# Shaping a nanobody against a WH1 domain-containing protein

The starting design was a 124-residue nanobody set against a WH1 domain-containing protein from Spirurina, of which this sequence may be a single domain. All structures and effects on binding described here came from computer modelling, not experiment.

Target: MLNASENEILYSLLGHDCISLAAGVVQLLRADPHNARVWTRAHVGVVSLVKDYPKRSYFLRLYEIFKNKFVWEQMLYKNFRVSSTATCPNLLTFEGDECMYGLNFSDREEAINFKAHLDKRFEQEQKTGRCN

Starting nanobody: QVQLVESGGGLVQAGGSLRLSCAASRRTFSNYAFAWFRQAPGKEREFVAKISYNGIFTTYGDSVKGRFTISRDNAEYLVYLQMDSLKPEDTAVYYCAASERARFWTGPEFFDYWGQGTQVTVSS

Numbering is sequential along each chain, with no antibody scheme applied. The nanobody sat across several strands and adjoining loops of the target. In CDR2, Y53 and N54 engaged the strand carrying target E73 and M75, while S52 and F57 lay against the acidic loop around target D97. CDR3 formed salt bridges from E100 to target K78 and from R103 to target E95. Its F104 lay along the target's 95–100 segment, and W105 hydrogen-bonded to E95.

Each round's mutations were made on the template, the best design so far, and judged against it.

## Round 1: F57E

The nanobody's F57, in CDR2, rested its ring against target D97 and E98. Changing it to glutamate was predicted to destabilize the complex. The model could not place the variant reliably, so its contacts were unknown. Plausibly it suffered both from losing the ring and from bringing a carboxylate up to an acidic loop.

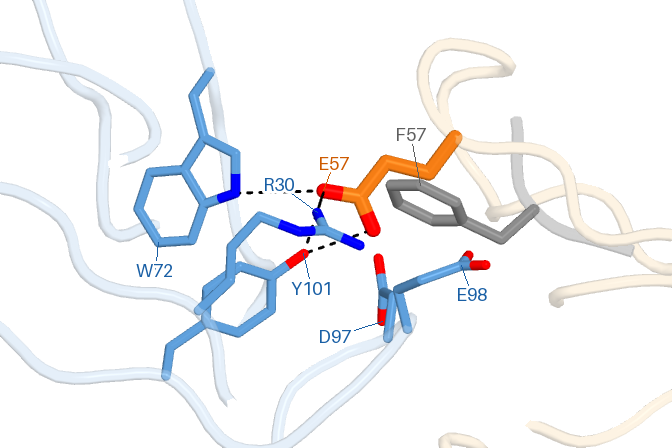
F57E near target D97 and E98, with the old side chain in gray, the new one in orange and target residues in blue. Only one of the repeated predictions is pictured each time, with dashes for its possible hydrogen bonds; a bond that most other predictions lack is treated as absent in the text.

## Round 2: N31R and R101E

In CDR1, N31 only brushed target S57 and M75, and in CDR3, R101 grazed target Y77 and K78. Together the mutations were predicted to be beneficial, and both entered the template.

R31 hydrogen-bonded to the backbone of target R56 and lay against M75. E101 leaned on target K78 and hydrogen-bonded to N79, while nanobody Y53 gained packing against target E73. Arginine's reach and the removal of a positive charge beside K78 could each have helped, but their shares could not be separated.

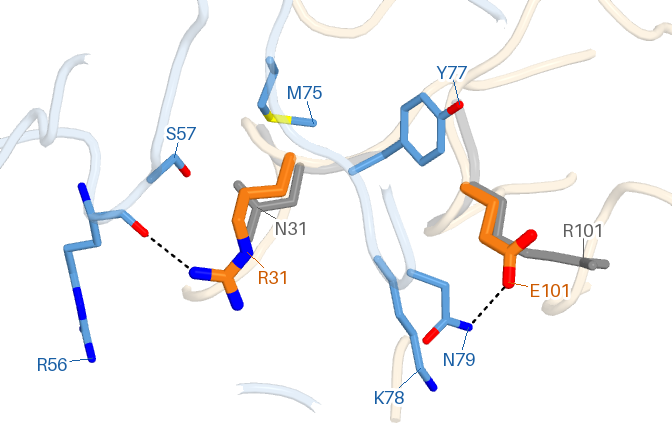
N31R and R101E, with target R56, M75, K78 and N79.

## Round 3: E101G and A102P

E101 held its contacts with target K78 and N79, and its CDR3 neighbor A102 lightly touched target Q74, Y77, G96 and D97. This pair was predicted to be strongly deleterious.

P102 settled against target M75 and Y77, but G101 merely skimmed Y77. Nanobody E100 lost its packing and backbone hydrogen bond with K78, R103 lost its packing against E95, and R31 came close to the like-charged target R56. A flexible glycine beside a rigid proline probably reshaped CDR3, costing more than the proline's contacts returned.

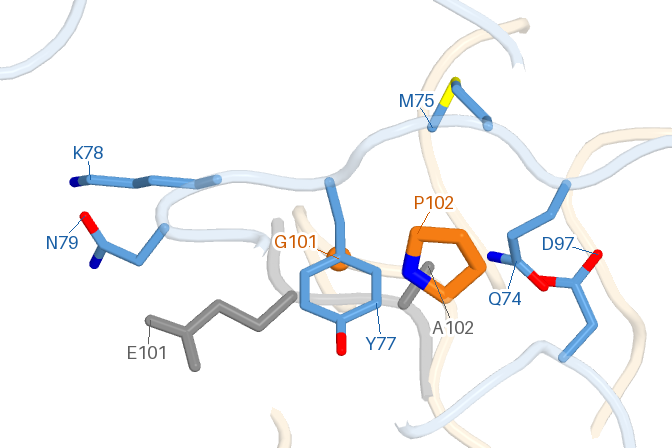
E101G and A102P, with target M75, Y77, K78 and N79.

## Round 4: S52E and F57D

Both CDR2 residues lay against target D97, with F57 also covering E98. The prediction was a severe destabilization of the complex, and no dependable binding geometry emerged. Adding carboxylates beside an acidic loop likely caused repulsion, on top of the loss of the ring.

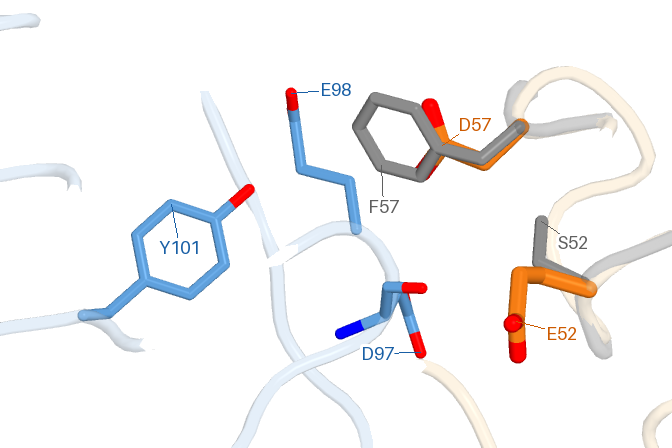
S52E and F57D overlaid on the template's pose, near target D97 and E98.

## Round 5: F57R

Here the ring lying over target D97 and E98 was exchanged for a positively charged side chain. Arginine was predicted to be highly deleterious, leaving the nanobody without a well-defined placement. Since both charges had fared poorly, position 57 seemed to need a flat aromatic surface more than a charge complementary to the loop.

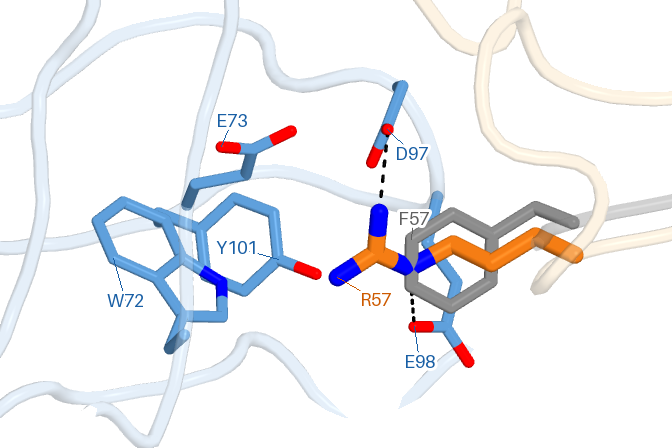
F57R, with target E73, D97 and E98.

## Round 6: F104H

F104 in CDR3 nestled against target E95, E98, C99 and M100, and its backbone hydrogen-bonded to that of G96. Histidine was predicted to destabilize the complex markedly, and the docking became uncertain. Its smaller, more polar ring was probably a poor match for a surface that included cysteine and methionine.

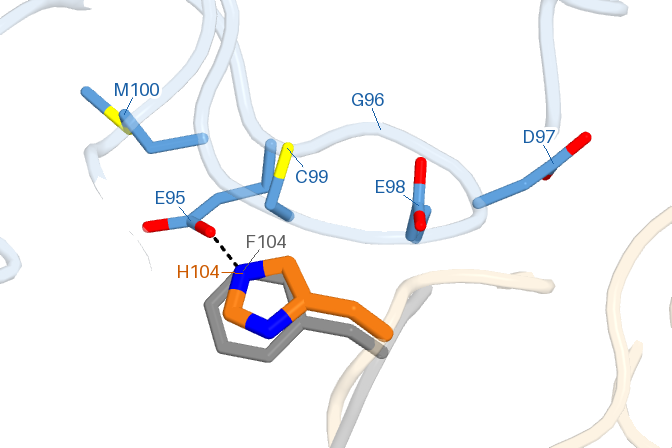
F104H, with the target segment from E95 to M100.

## Round 7: R103Q

R103 in CDR3 lay along target Y77 and E95 and formed a salt bridge with the latter. A large destabilization was predicted for glutamine, with no trustworthy arrangement of the chains. Being shorter and neutral, it could not keep the ion pair and likely covered less of the tyrosine.

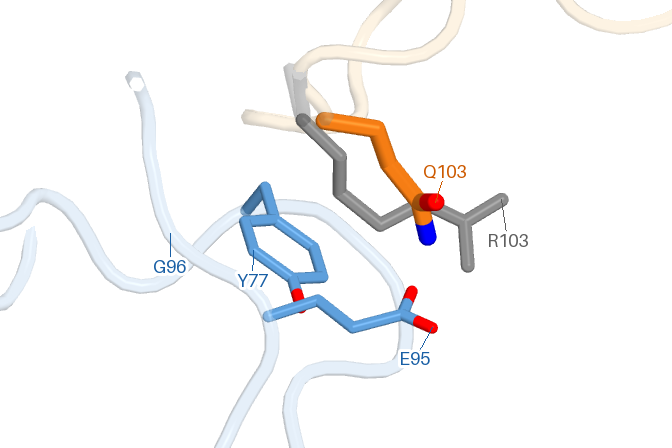
R103Q overlaid on the template's pose, near target Y77 and E95.

## Round 8: N54K

N54 in CDR2 made a hydrogen bond to target E73. Lysine was predicted to be strongly deleterious, and the model settled on no clear orientation. Although lysine could in principle pair with glutamate, it may have been too long for a contact that suited a compact amide.

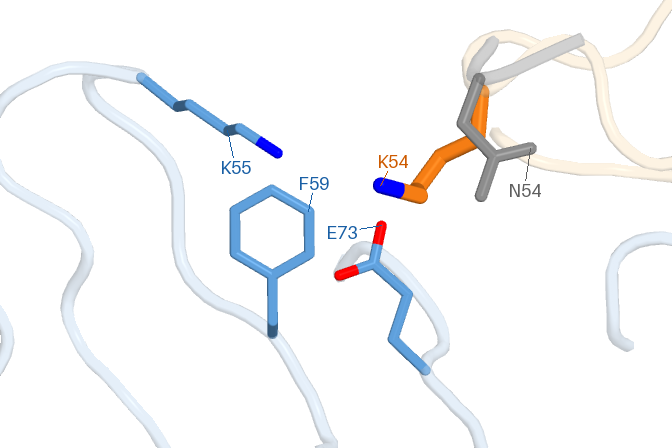
N54K overlaid on the template's pose, near target K55, F59 and E73.

## Round 9: R31Q and Y53F

R31 touched target M75 and hydrogen-bonded to the R56 backbone. Y53 sat among target F59, E73, M75 and D97, with hydrogen bonds to E73 and the M75 backbone. The combination was predicted to destabilize the complex greatly.

No reliable structure was obtained. Phenylalanine lacks the hydroxyl that presumably anchored Y53, and glutamine has less reach than arginine, so either mutation could have been responsible.

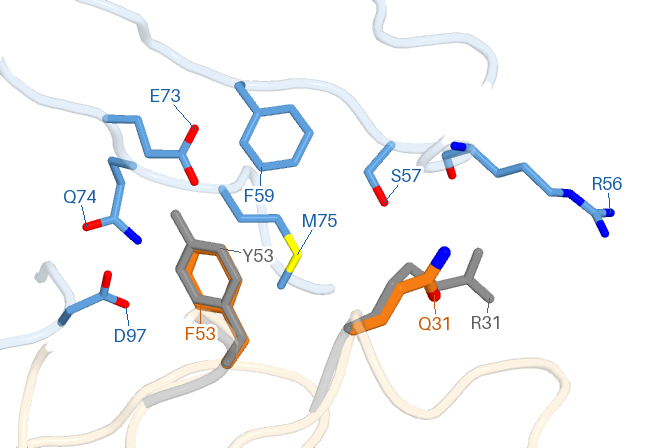
R31Q and Y53F overlaid on the template's pose, near target R56, F59, E73 and M75.

## Round 10: Y32L and F57Y

Y32 in CDR1 had no consistent contact with the target, whereas F57 still covered target D97 and E98. These mutations were predicted to stabilize the complex, and both were carried forward.

L32 likewise made no steady contact, and Y57 touched the same residues as phenylalanine had, so the contacts did not explain the gain. Neither mutation could be credited alone, though keeping the ring fitted the apparent aromatic preference at 57.

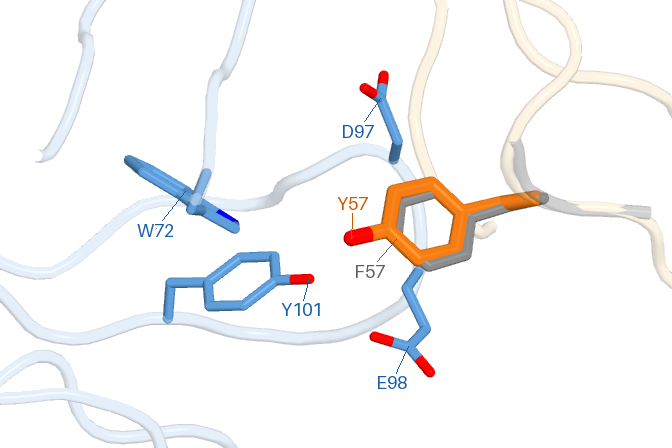
F57Y, with target W72, D97, E98 and Y101.

## Round 11: S52N

The small S52 side chain in CDR2 abutted target D97 without hydrogen-bonding to it. Asparagine was predicted to be beneficial and became part of the template. N52 kept the packing and added a hydrogen bond to D97. Its amide probably supplied a donor at the right distance without the negative charge that glutamate had brought.

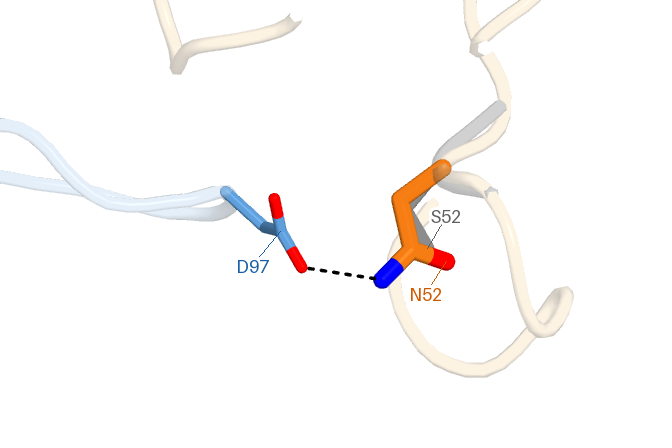
S52N beside target D97.

## Round 12: S30E and Y53P

S30 in CDR1 made only glancing contact with target M75, while Y53 retained its packing and hydrogen bonds around E73 and M75. The double mutant was predicted to be severely deleterious.

E30 just grazed target K55 and M75. P53 touched only M75, giving up the hydrogen bonds and the contacts with F59, E73 and D97. That loss was the likelier cause, although the mutations were not tested separately.

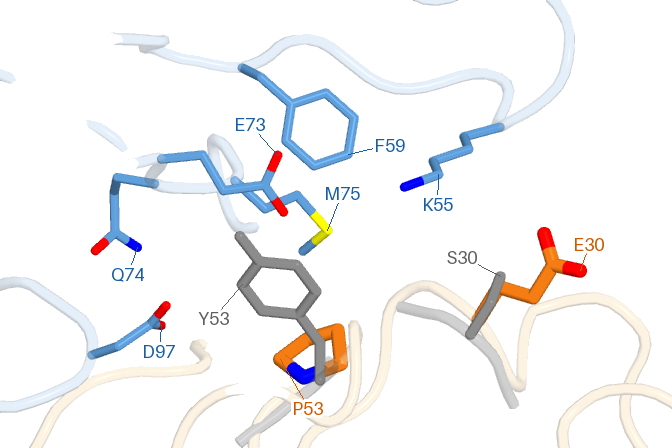
S30E and Y53P, with target K55, F59, E73, M75 and D97.

## Round 13: Y53F and Y57D

Of these CDR2 tyrosines, Y53 hydrogen-bonded to target E73 and the M75 backbone, and Y57 rested on D97 and E98. Replacing both was predicted to destabilize the complex sharply, and the variant could not be positioned with confidence. The missing hydroxyl at 53 and the exchange of a ring for an acid at 57 were both plausible causes.

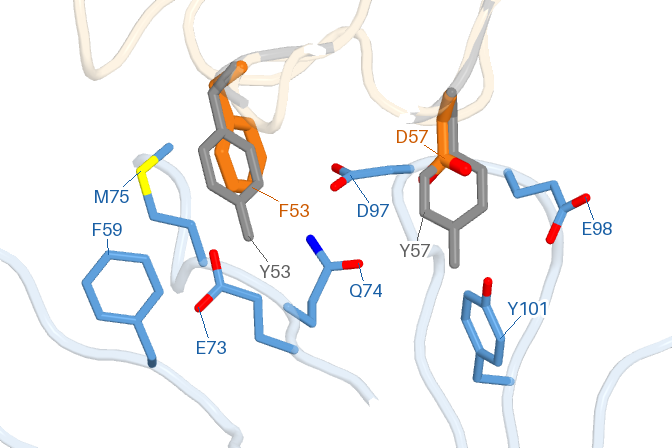
Y53F and Y57D overlaid on the template's pose, near target E73, M75, D97 and E98.

## Round 14: S30D and Y53R

S30 sat at the fringe of target M75, and Y53 occupied the site formed by F59, E73, M75 and D97. A strongly deleterious effect was predicted, with the binding mode unresolved. Despite the acids nearby, arginine probably could not reproduce tyrosine's shape and hydrogen bonding, though D30 may also have contributed.

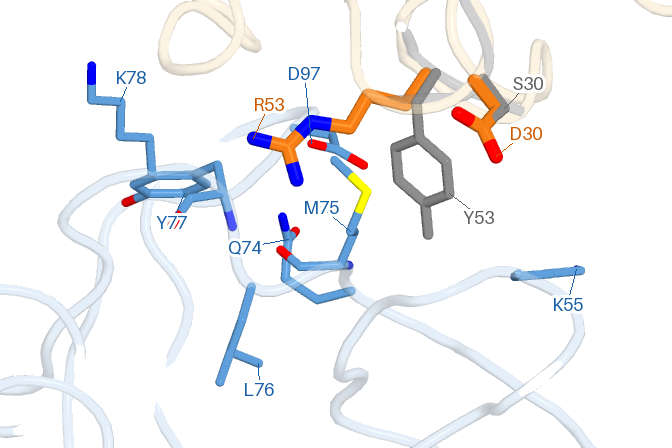
S30D and Y53R overlaid on the template's pose, near target K55, M75 and D97.

## Round 15: E100Q and A102E

In CDR3, E100 engaged target K78 through packing, a salt bridge and a backbone hydrogen bond, while A102 lightly touched target Y77 and D97. The pair was predicted to destabilize the complex substantially, and no credible docking resulted. Q100 would have forfeited the salt bridge, and E102 may have crowded a negative charge toward the acidic loop.

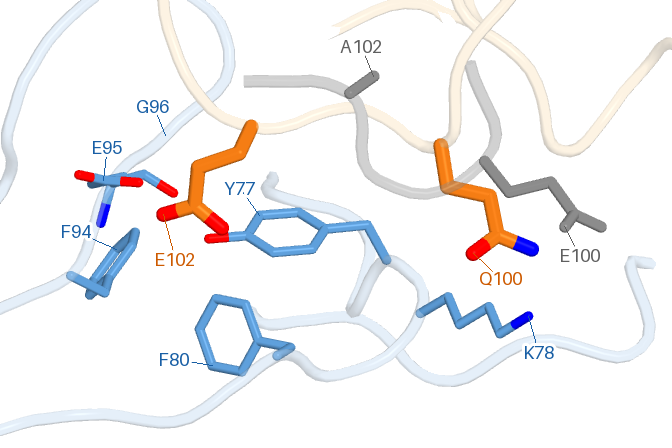
E100Q and A102E overlaid on the template's pose, near target Y77, K78, E95 and G96.

## The resulting design

The best design came from round 11 and carried N31R, Y32L, S52N, F57Y and R101E. It was predicted to form a far more stable complex than the start, with moderate confidence in the modelled interface. In this model R31 still lay against target M75, but its hydrogen bond to R56 was no longer seen.

Final nanobody: QVQLVESGGGLVQAGGSLRLSCAASRRTFSRLAFAWFRQAPGKEREFVAKINYNGIYTTYGDSVKGRFTISRDNAEYLVYLQMDSLKPEDTAVYYCAASEEARFWTGPEFFDYWGQGTQVTVSS

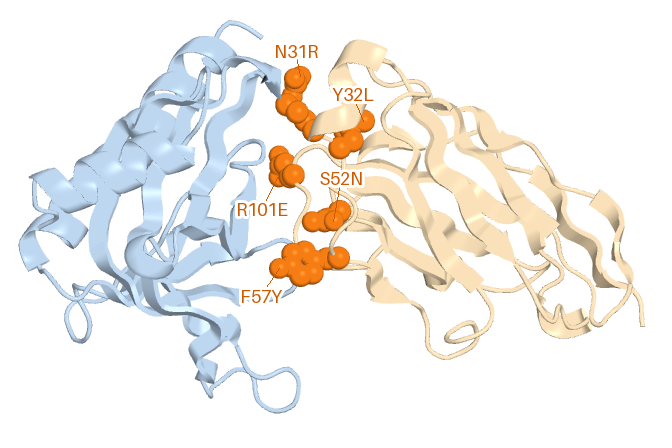
The final complex, with the target in pale blue, the nanobody in pale orange and side chains differing from the start as orange spheres.

## What this target wants

In CDR2, the predictions favored aromatic rings and compact, neutral hydrogen-bonding groups: asparagine at 52 for target D97, asparagine at 54 for E73, and tyrosine or phenylalanine at 57 over D97 and E98. Tyrosine at 53 appeared central, although it was only ever replaced alongside another mutation.

In CDR3, they favored arginine at 103 for target E95 and Y77, and phenylalanine at 104 against C99 and M100. Glutamates at 100 and 101 suited target K78 and N79, as did CDR1 arginine 31 for M75, all on evidence from paired mutations. W105 kept its hydrogen bond to E95 but was never varied.

The predictions argued against acids facing target D97 and E98, a polar ring at 104, and glycine with proline at 101 and 102. Nor did they reward simply matching charges: arginine at 57 and lysine at 54 both fared poorly beside target acids, suggesting that shape and hydrogen-bond geometry mattered more there.